Substitutions in a nanobody directed at HPr

The binder covered a face of β-strands and the edge of a neighbouring helix on its target, HPr of the phosphotransferase system from Bacillaceae. All structures and binding outcomes here were computed, and none was checked by experiment.

Target sequence: MNGIISSSVVVRNRFSFRKMLEIHQAVKKYNGTLYLSSQQKVVDASSLTKLVSFLLTVEQQTSLKIILEGNDTETHLEQFRRMLANETSIVNRNLIESSDSFQM

Starting nanobody, numbered sequentially rather than by an antibody scheme: EVQLQASGGGLVQAGGSLRLSCAASGRTFSIDVMAWFRQAPGKEREFVTAILWNPGLTSYTDSVKGRFTISRDNAKNTVYLEMNSLKPEDTAVYYCATSTGEDYSNLGREGSYDYWGQGTQVTVSS

Predicted structure:
């Protein structure tokens, strides 16, 4: 059964080439497809050349959408999110600070 | 806010076809995904199909694969559901739904959708 799942993160740090290779290698092992999307551009991460070109253009403090299509999408999304933890952060909708205020 | 208007339902004989439309208005530039759900009498509302705005990927529940096709109008924020080879078990109220700016979206879950249309009745007679 194919599923499709999407999650957005905010880019905090540049992606090293080693990280880009890591993403590509993990995608090759996944029985499905990983897409990355930012600023109306999208890439299928199974192509190393296109993945590298795409990630080089992604700016810090912008949104990056992780899209998975295939089997076991929730499990694999967590794996890819952990892989990107040094370069991205989750937009956390479920956390409210203990006070009534947000940081500015 | 986003408002959704579903239309195109009706009565059709088994084996027939219908085309549903869902038109979005309001703050539509941030639409991320549009989906169709359906609810038969006495049953829970269930996922039918969805389309991500970018990159245009589609997903279908197994019972409609090969018979239903979701598409979008690139010029407008409108999606269509082409329903072919209709069966009596397809009888339901069909709802369109959308989400904007989500940082997490499982397309098969009702909870992923913030805005819902009124629904349009599809009745398939045997």
């Amino acid at each position: 059964m194919n599923g499709i799942i999407s999650s957005s993160v905010v880019v905090r740090n540049r992606f090293s080439f080693r990280k880009m290779l890591e993403i590509h290698q993990a995608v090759k092992k996944y029985n499905g497809t990983l897409y990355l999307s930012s600023q109306q551009k999208v890439v299928d991460a199974s192509s190393l050349t296109k993945l590298v070109s795409f990630l080089l253009t992604v700016e810090q403090q912008t949104s990056l959408k992780i899209i998975l299509e295939g089997n076991d999408t929730e499990t694999h999304l967590e794996q890819f999110r952990r892989m990107l933890a040094n370069e991205t952060s989750i937009v956390n909708r479920n956390l409210i600070e203990s006070s009534d205020s947000f940081q500015m | 806010e986003v408002q959704l208007q579903a239309s195109g339902g009706g009565l059709v004989q088994a084996g027939g076809s219908l085309r549903l439309s869902c038109a979005a208005s309001g703050r539509t530039f941030s639409i991320d995904v549009m989906a169709w759900f359906r609810q038969a009498p006495g049953k829970e509302r269930e996922f039918v199909t969805a389309i991500l705005w970018n990159p245009g990927l589609t997903s279908y529940t197994d019972s409609v694969k090969g018979r239903f096709t979701i598409s979008r109008d690139n010029a407008k924020n409108t999606v269509y559901l082409e329903m072919n080879s209709l069966k009596p078990e397809d009888t339901a109220v069909y709802y369109c739904a959308t989400s904007t700016g989500e940082d997490y979206s499982n397309l098969g879950r009702e909870g992923s959708y913030d805005y819902w249309g009124q629904g349009t009745q599809v009745t398939v007679s045997s």

At the start, the binder's CDR3 ran along the target strand from I4 to S8 and reached helix residues E74 and L77. CDR2 covered target Y35, V42 and I67, while D32 of CDR1 formed a salt bridge with target K65. Each trial modified the current lead, initially this design.

Trial 1. L107->Y replaced a CDR3 leucine that rested on target I4. Predicted binding was much stronger, and the variant became the current lead. The tyrosine lay across target I4, I5 and S6, hydrogen-bonded to S6 and paired its backbone with that of I4. The broad ring probably helped seat the loop against the strand.

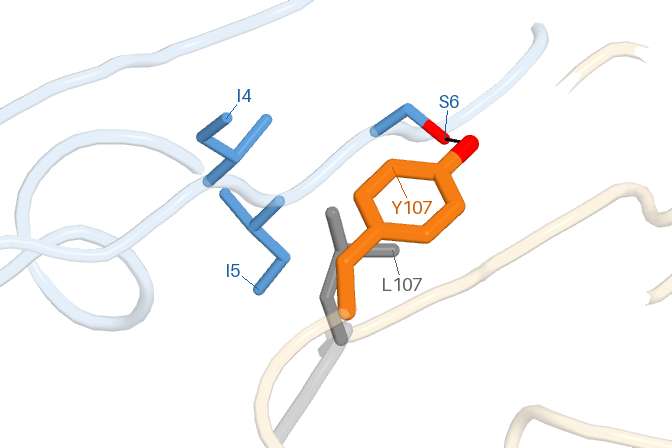
L107->Y beside target I4, I5 and S6, with the old side chain gray, the new one orange and target residues blue. Only one of the repeated predictions is pictured each time, with dashes for its possible hydrogen bonds; a bond that most other predictions lack is treated as absent in the text.

Trial 2. In T58->Y + Y104->D + N106->I, T58 had only grazed the target. Y104 had contacted target I5, L77, R93 and L95, and N106 target I5; both had hydrogen-bonded to target E74. The set was predicted to impair binding and was dropped. D104 reached target S7 and formed a salt bridge with R81, I106 offered E74 only nonpolar contact, and Y58 stayed peripheral. Losing the aromatic packing and the bonds to E74 may have outweighed the new charge pair.

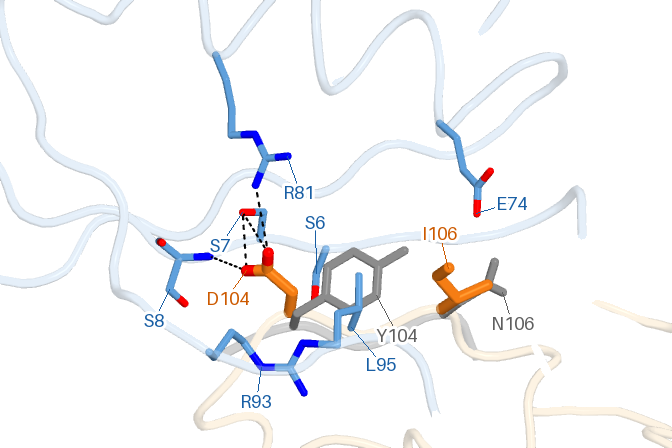
Y104->D and N106->I with target S6, S7, S8, E74, R81, R93 and L95.

Trial 3. L52->F enlarged a CDR2 residue that touched target I4. The predicted effect was negative, so leucine stayed. The phenylalanine reached both I4 and I67 of the target, and these contacts did not explain the decline.

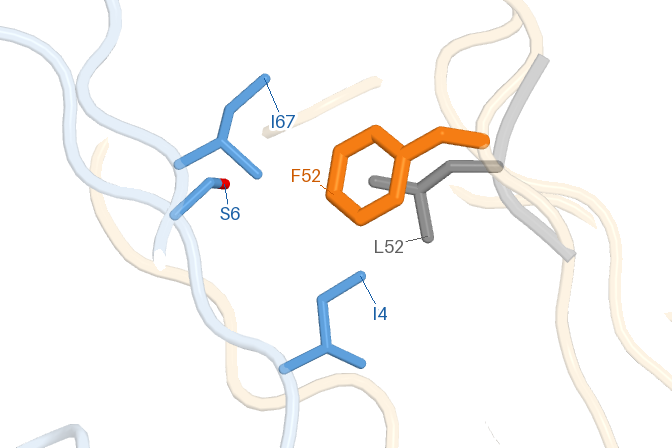
L52->F near target I4, S6 and I67.

Trial 4. Y107->F removed the hydroxyl from the ring covering target I4, I5 and S6. The substitution was predicted to be harmless but brought no gain, and tyrosine was retained. F107 lost the hydrogen bond to S6 and the contact with I5, yet kept the backbone pairing with I4. This suggested that the ring mattered more than its hydroxyl.

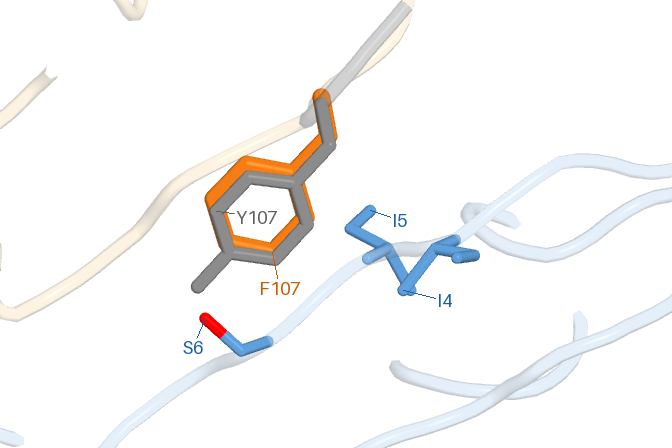
Y107->F against target I4, I5 and S6.

Trial 5. L57->R put a charge where leucine had met target I4, Y35 and E69. It scored below the current lead and was set aside. The arginine hydrogen-bonded to Y35 and formed a salt bridge with E69, but no longer touched I4. Those polar bonds may not have repaid the cost of confining a flexible, well-hydrated side chain.

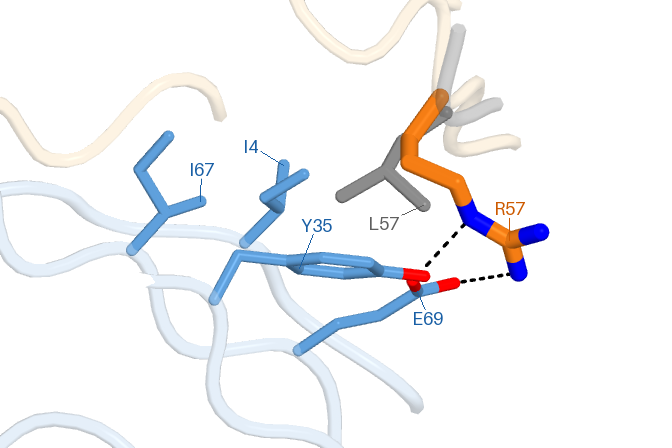
L57->R with target I4, Y35, I67 and E69.

Trial 6. L52->N + L57->I + Y104->V altered the leucines bordering target I4 and the tyrosine that lay by target I5 and L77 and bonded to E74. Predicted binding was weaker, and none was kept. The binder shifted: N52 made little contact, I57 met target Y35 and I67, and V104 held only I5 and L77. Binder D103 also lost its backbone bond to target S8. Reduced hydrophobic coverage was a plausible cause, though no single substitution could be blamed.

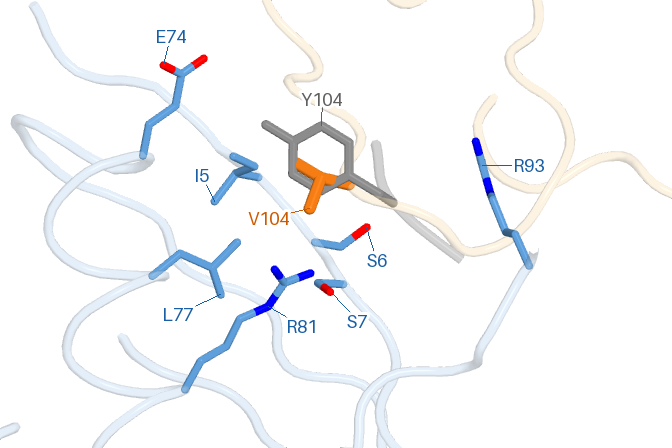
Y104->V with target I5, S6, S7, E74, L77, R81 and R93.

Trial 7. V33->A + S105->N + Y107->P combined a site lacking steady target contact with residues whose backbones paired with target S6 and I4, respectively. The combination was predicted to be harmful and was discarded. The pose moved, and both pairings disappeared, as did that of binder D103 with target S8. N105 bonded to target E74 instead, and P107 merely rested on I4. Proline lacks a backbone NH and may have disrupted the strand pairing.

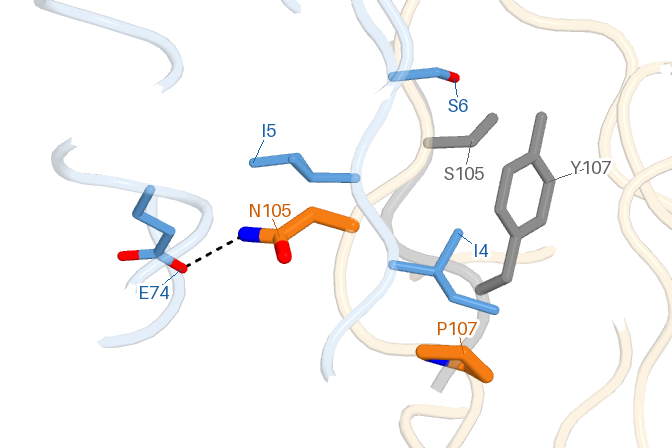
Y107->P and S105->N beside target I4, I5, S6 and E74.

Trial 8. G108->N added a side chain at a CDR3 position with no consistent target contact. It was predicted to improve binding and was carried forward. The asparagine lay against target M1 and G3 and hydrogen-bonded to the backbone of I4. Extending the grip toward the target's N-terminus apparently outweighed the loss of binder Y104's bond to target E74.

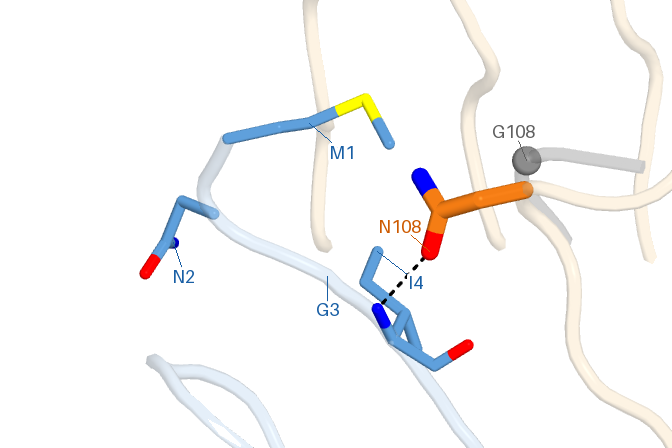
G108->N next to target M1, N2, G3 and I4.

Trial 9. S105->I changed a residue that bonded to target S6 through its backbone. Predicted binding was essentially unchanged, and the current lead stood. Isoleucine made the same bond, consistent with a position that contributed mainly its main chain.

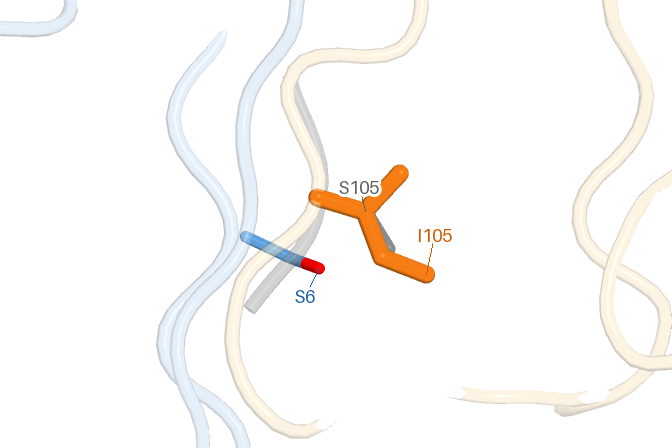
S105->I opposite target S6.

Trial 10. L57->V + G101->P + S105->I involved the leucine on target I4, Y35 and E69, a glycine without steady contact, and the serine paired with target S6. The variant scored above the current lead and replaced it. V57 kept only Y35, I105 preserved the pairing, and P101 made no lasting contact. Nearby, binder S59 gained a hydrogen bond to target E69. Proline may have stiffened CDR3, or valine made room for S59. Only S105->I had been tried alone, without effect, so the source of the gain remained unresolved.

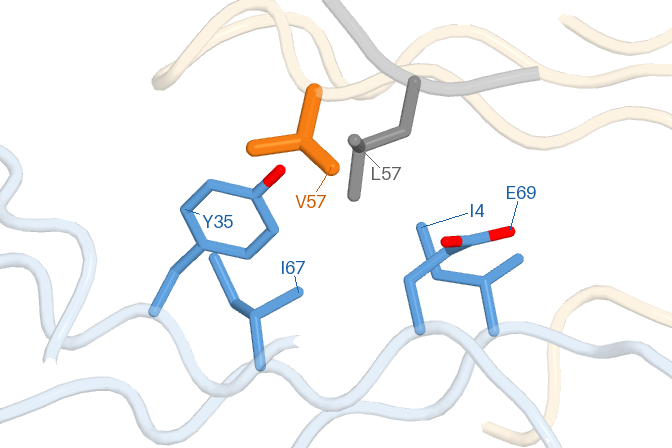
L57->V with target I4, Y35, I67 and E69.

Trial 11. In T58->L + I105->T + Y107->H, T58 had brushed target E69, I105 had paired with target S6, and Y107 had spanned target I4 to S6. The predicted effect was strongly negative, and the set was rejected. The backbone bonds survived and L58 remained marginal, but H107 no longer packed against S6, although it still bonded to it. Binder S59 also lost target E69. The smaller, more polar ring may have covered the strand poorly, but its effect was not isolated.

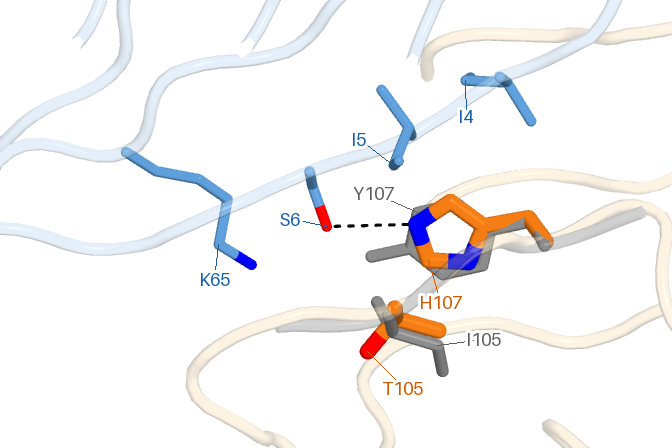
Y107->H and I105->T with target I4, I5, S6 and K65.

Trial 12. D32->A + D103->N + N106->R replaced the partners of target K65 (D32), S8 and V91 (D103), and I5 and E74 (N106). Predicted binding was far weaker, so the current lead was unchanged. The K65 salt bridge vanished, while N103 stayed paired with S8 and R106 formed a salt bridge with E74. The binder moved, bringing CDR1 against target F102 and Q103 and breaking binder N108's bond to target I4. The lost K65 anchor or the bulkier arginine could have driven this shift.

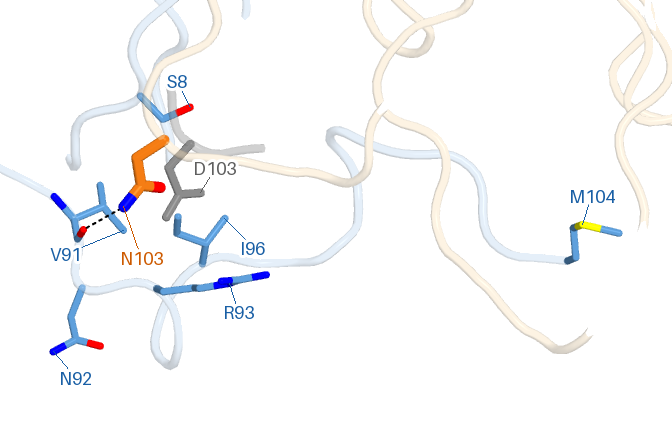
D103->N with target S8, V91, N92, R93, I96 and M104.

Trial 13. N54->R lengthened a CDR2 residue that only skimmed target K65. It scored level with the current lead and was not adopted. The arginine made glancing contact with target Q40 and K65, as might be expected at a tolerant rim position.

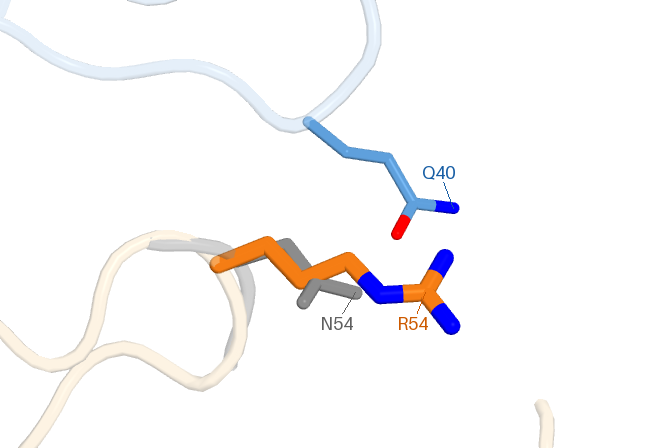
N54->R near target Q40.

Trial 14. N54->R + P55->V + E102->R changed residues at the fringes of target K65 (N54) and S8 (E102), together with a proline lying on target S37, V42 and I67. The set was predicted to be helpful and became the current lead. V55 touched only V42, and neither arginine engaged the target closely, so contacts did not account for the gain. Since N54->R alone had been neutral, the other substitutions or their combination probably mattered, perhaps through loop shape or charge.

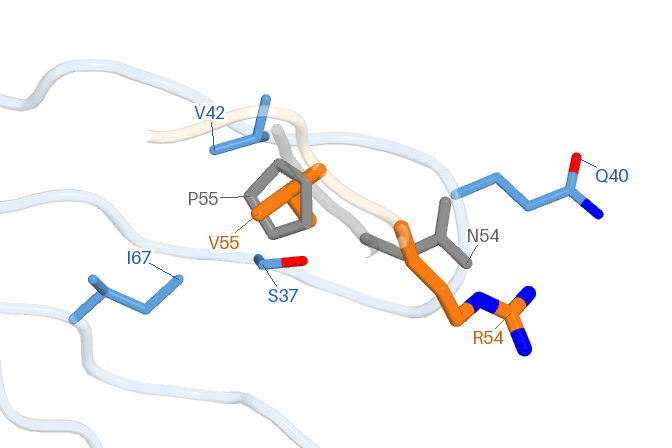
P55->V and N54->R with target S37, Q40, V42 and I67.

Trial 15. Y107->P, this time alone, replaced the tyrosine that covered target I4 to S6 and paired with the I4 backbone. It was predicted to impair binding severely, and tyrosine remained. Proline kept only packing against I4, and neighbouring binder N108 lost its bond to that residue too. Removing both the ring and the backbone NH probably loosened this end of CDR3.

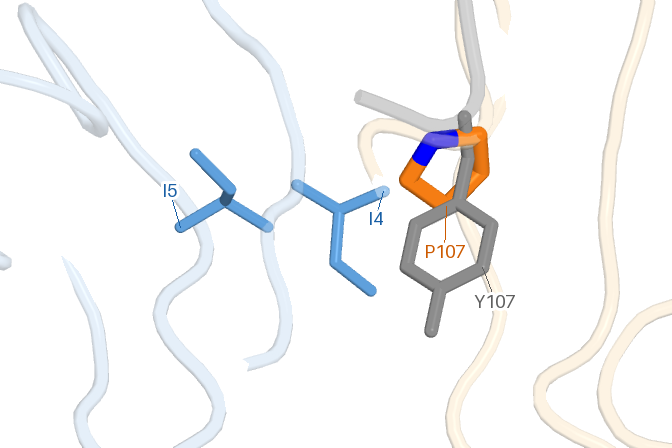
Y107->P beside target I4 and I5, with the old binder laid onto the new pose.

Trial 16. N108->G removed the side chain that sat on target G3 and bonded to the I4 backbone. The variant scored below the current lead, which kept its asparagine. Glycine scarcely reached I4, supporting the inference from trial 8 that the asparagine helped secure the strand.

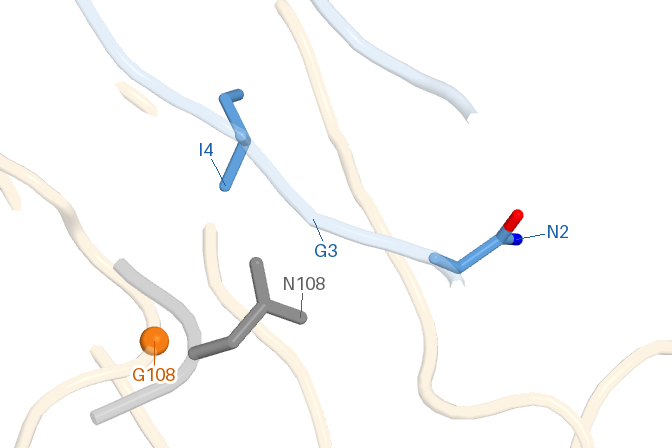
N108->G next to target N2, G3 and I4.

Trial 17. R54->K exchanged one basic residue for another at a site in faint contact with target Q40. The predicted effect was neutral, and arginine was left in place. Lysine found no stable partner, again suggesting that this position contributed little directly.

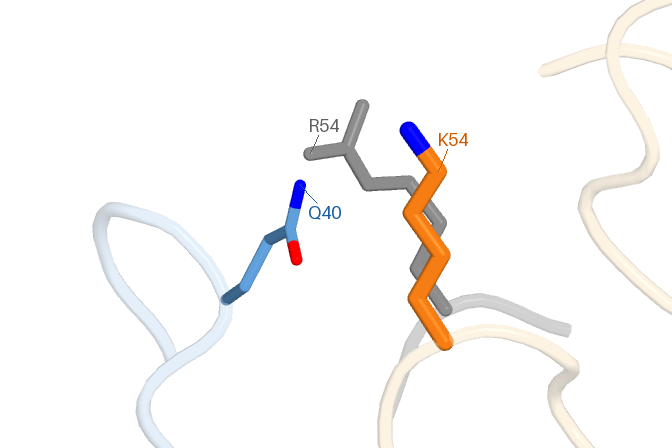
R54->K near target Q40.

The best design came from trial 14 and carried N54->R + P55->V + L57->V + G101->P + E102->R + S105->I + L107->Y + G108->N. Its interface was modelled with confidence, and its predicted binding was far stronger than that of the starting nanobody.

Final sequence: EVQLQASGGGLVQAGGSLRLSCAASGRTFSIDVMAWFRQAPGKEREFVTAILWRVGVTSYTDSVKGRFTISRDNAKNTVYLEMNSLKPEDTAVYYCATSTPRDYINYNREGSYDYWGQGTQVTVSS

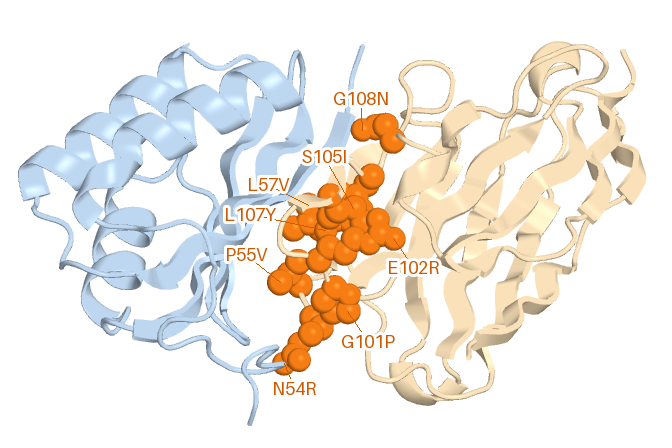
The final complex, with the target pale blue, the binder pale orange and side chains that differ from the start as orange spheres.

Overall, the predictions favored a CDR3 paired by its backbone with target I4, S6 and S8, through binder positions 107, 105 and 103. They favored tyrosine or phenylalanine at 107 and asparagine at 108, while 105 accepted serine or isoleucine. The best design also kept binder Y104 on target I5 and L77, N106 and R109 on target E74, and D32 on target K65; Y104, N106 and D32 were replaced only in combinations, all unfavorable. In CDR2, modest aliphatic side chains at 52, 55 and 57 suited target I4, I67, V42 and Y35, with binder S59 bonding to target N2 and E69, whereas position 54 was permissive. The predictions argued against proline at 107, glycine at 108, phenylalanine at 52 and arginine at 57, and against trading existing packing or backbone bonds for a new salt bridge.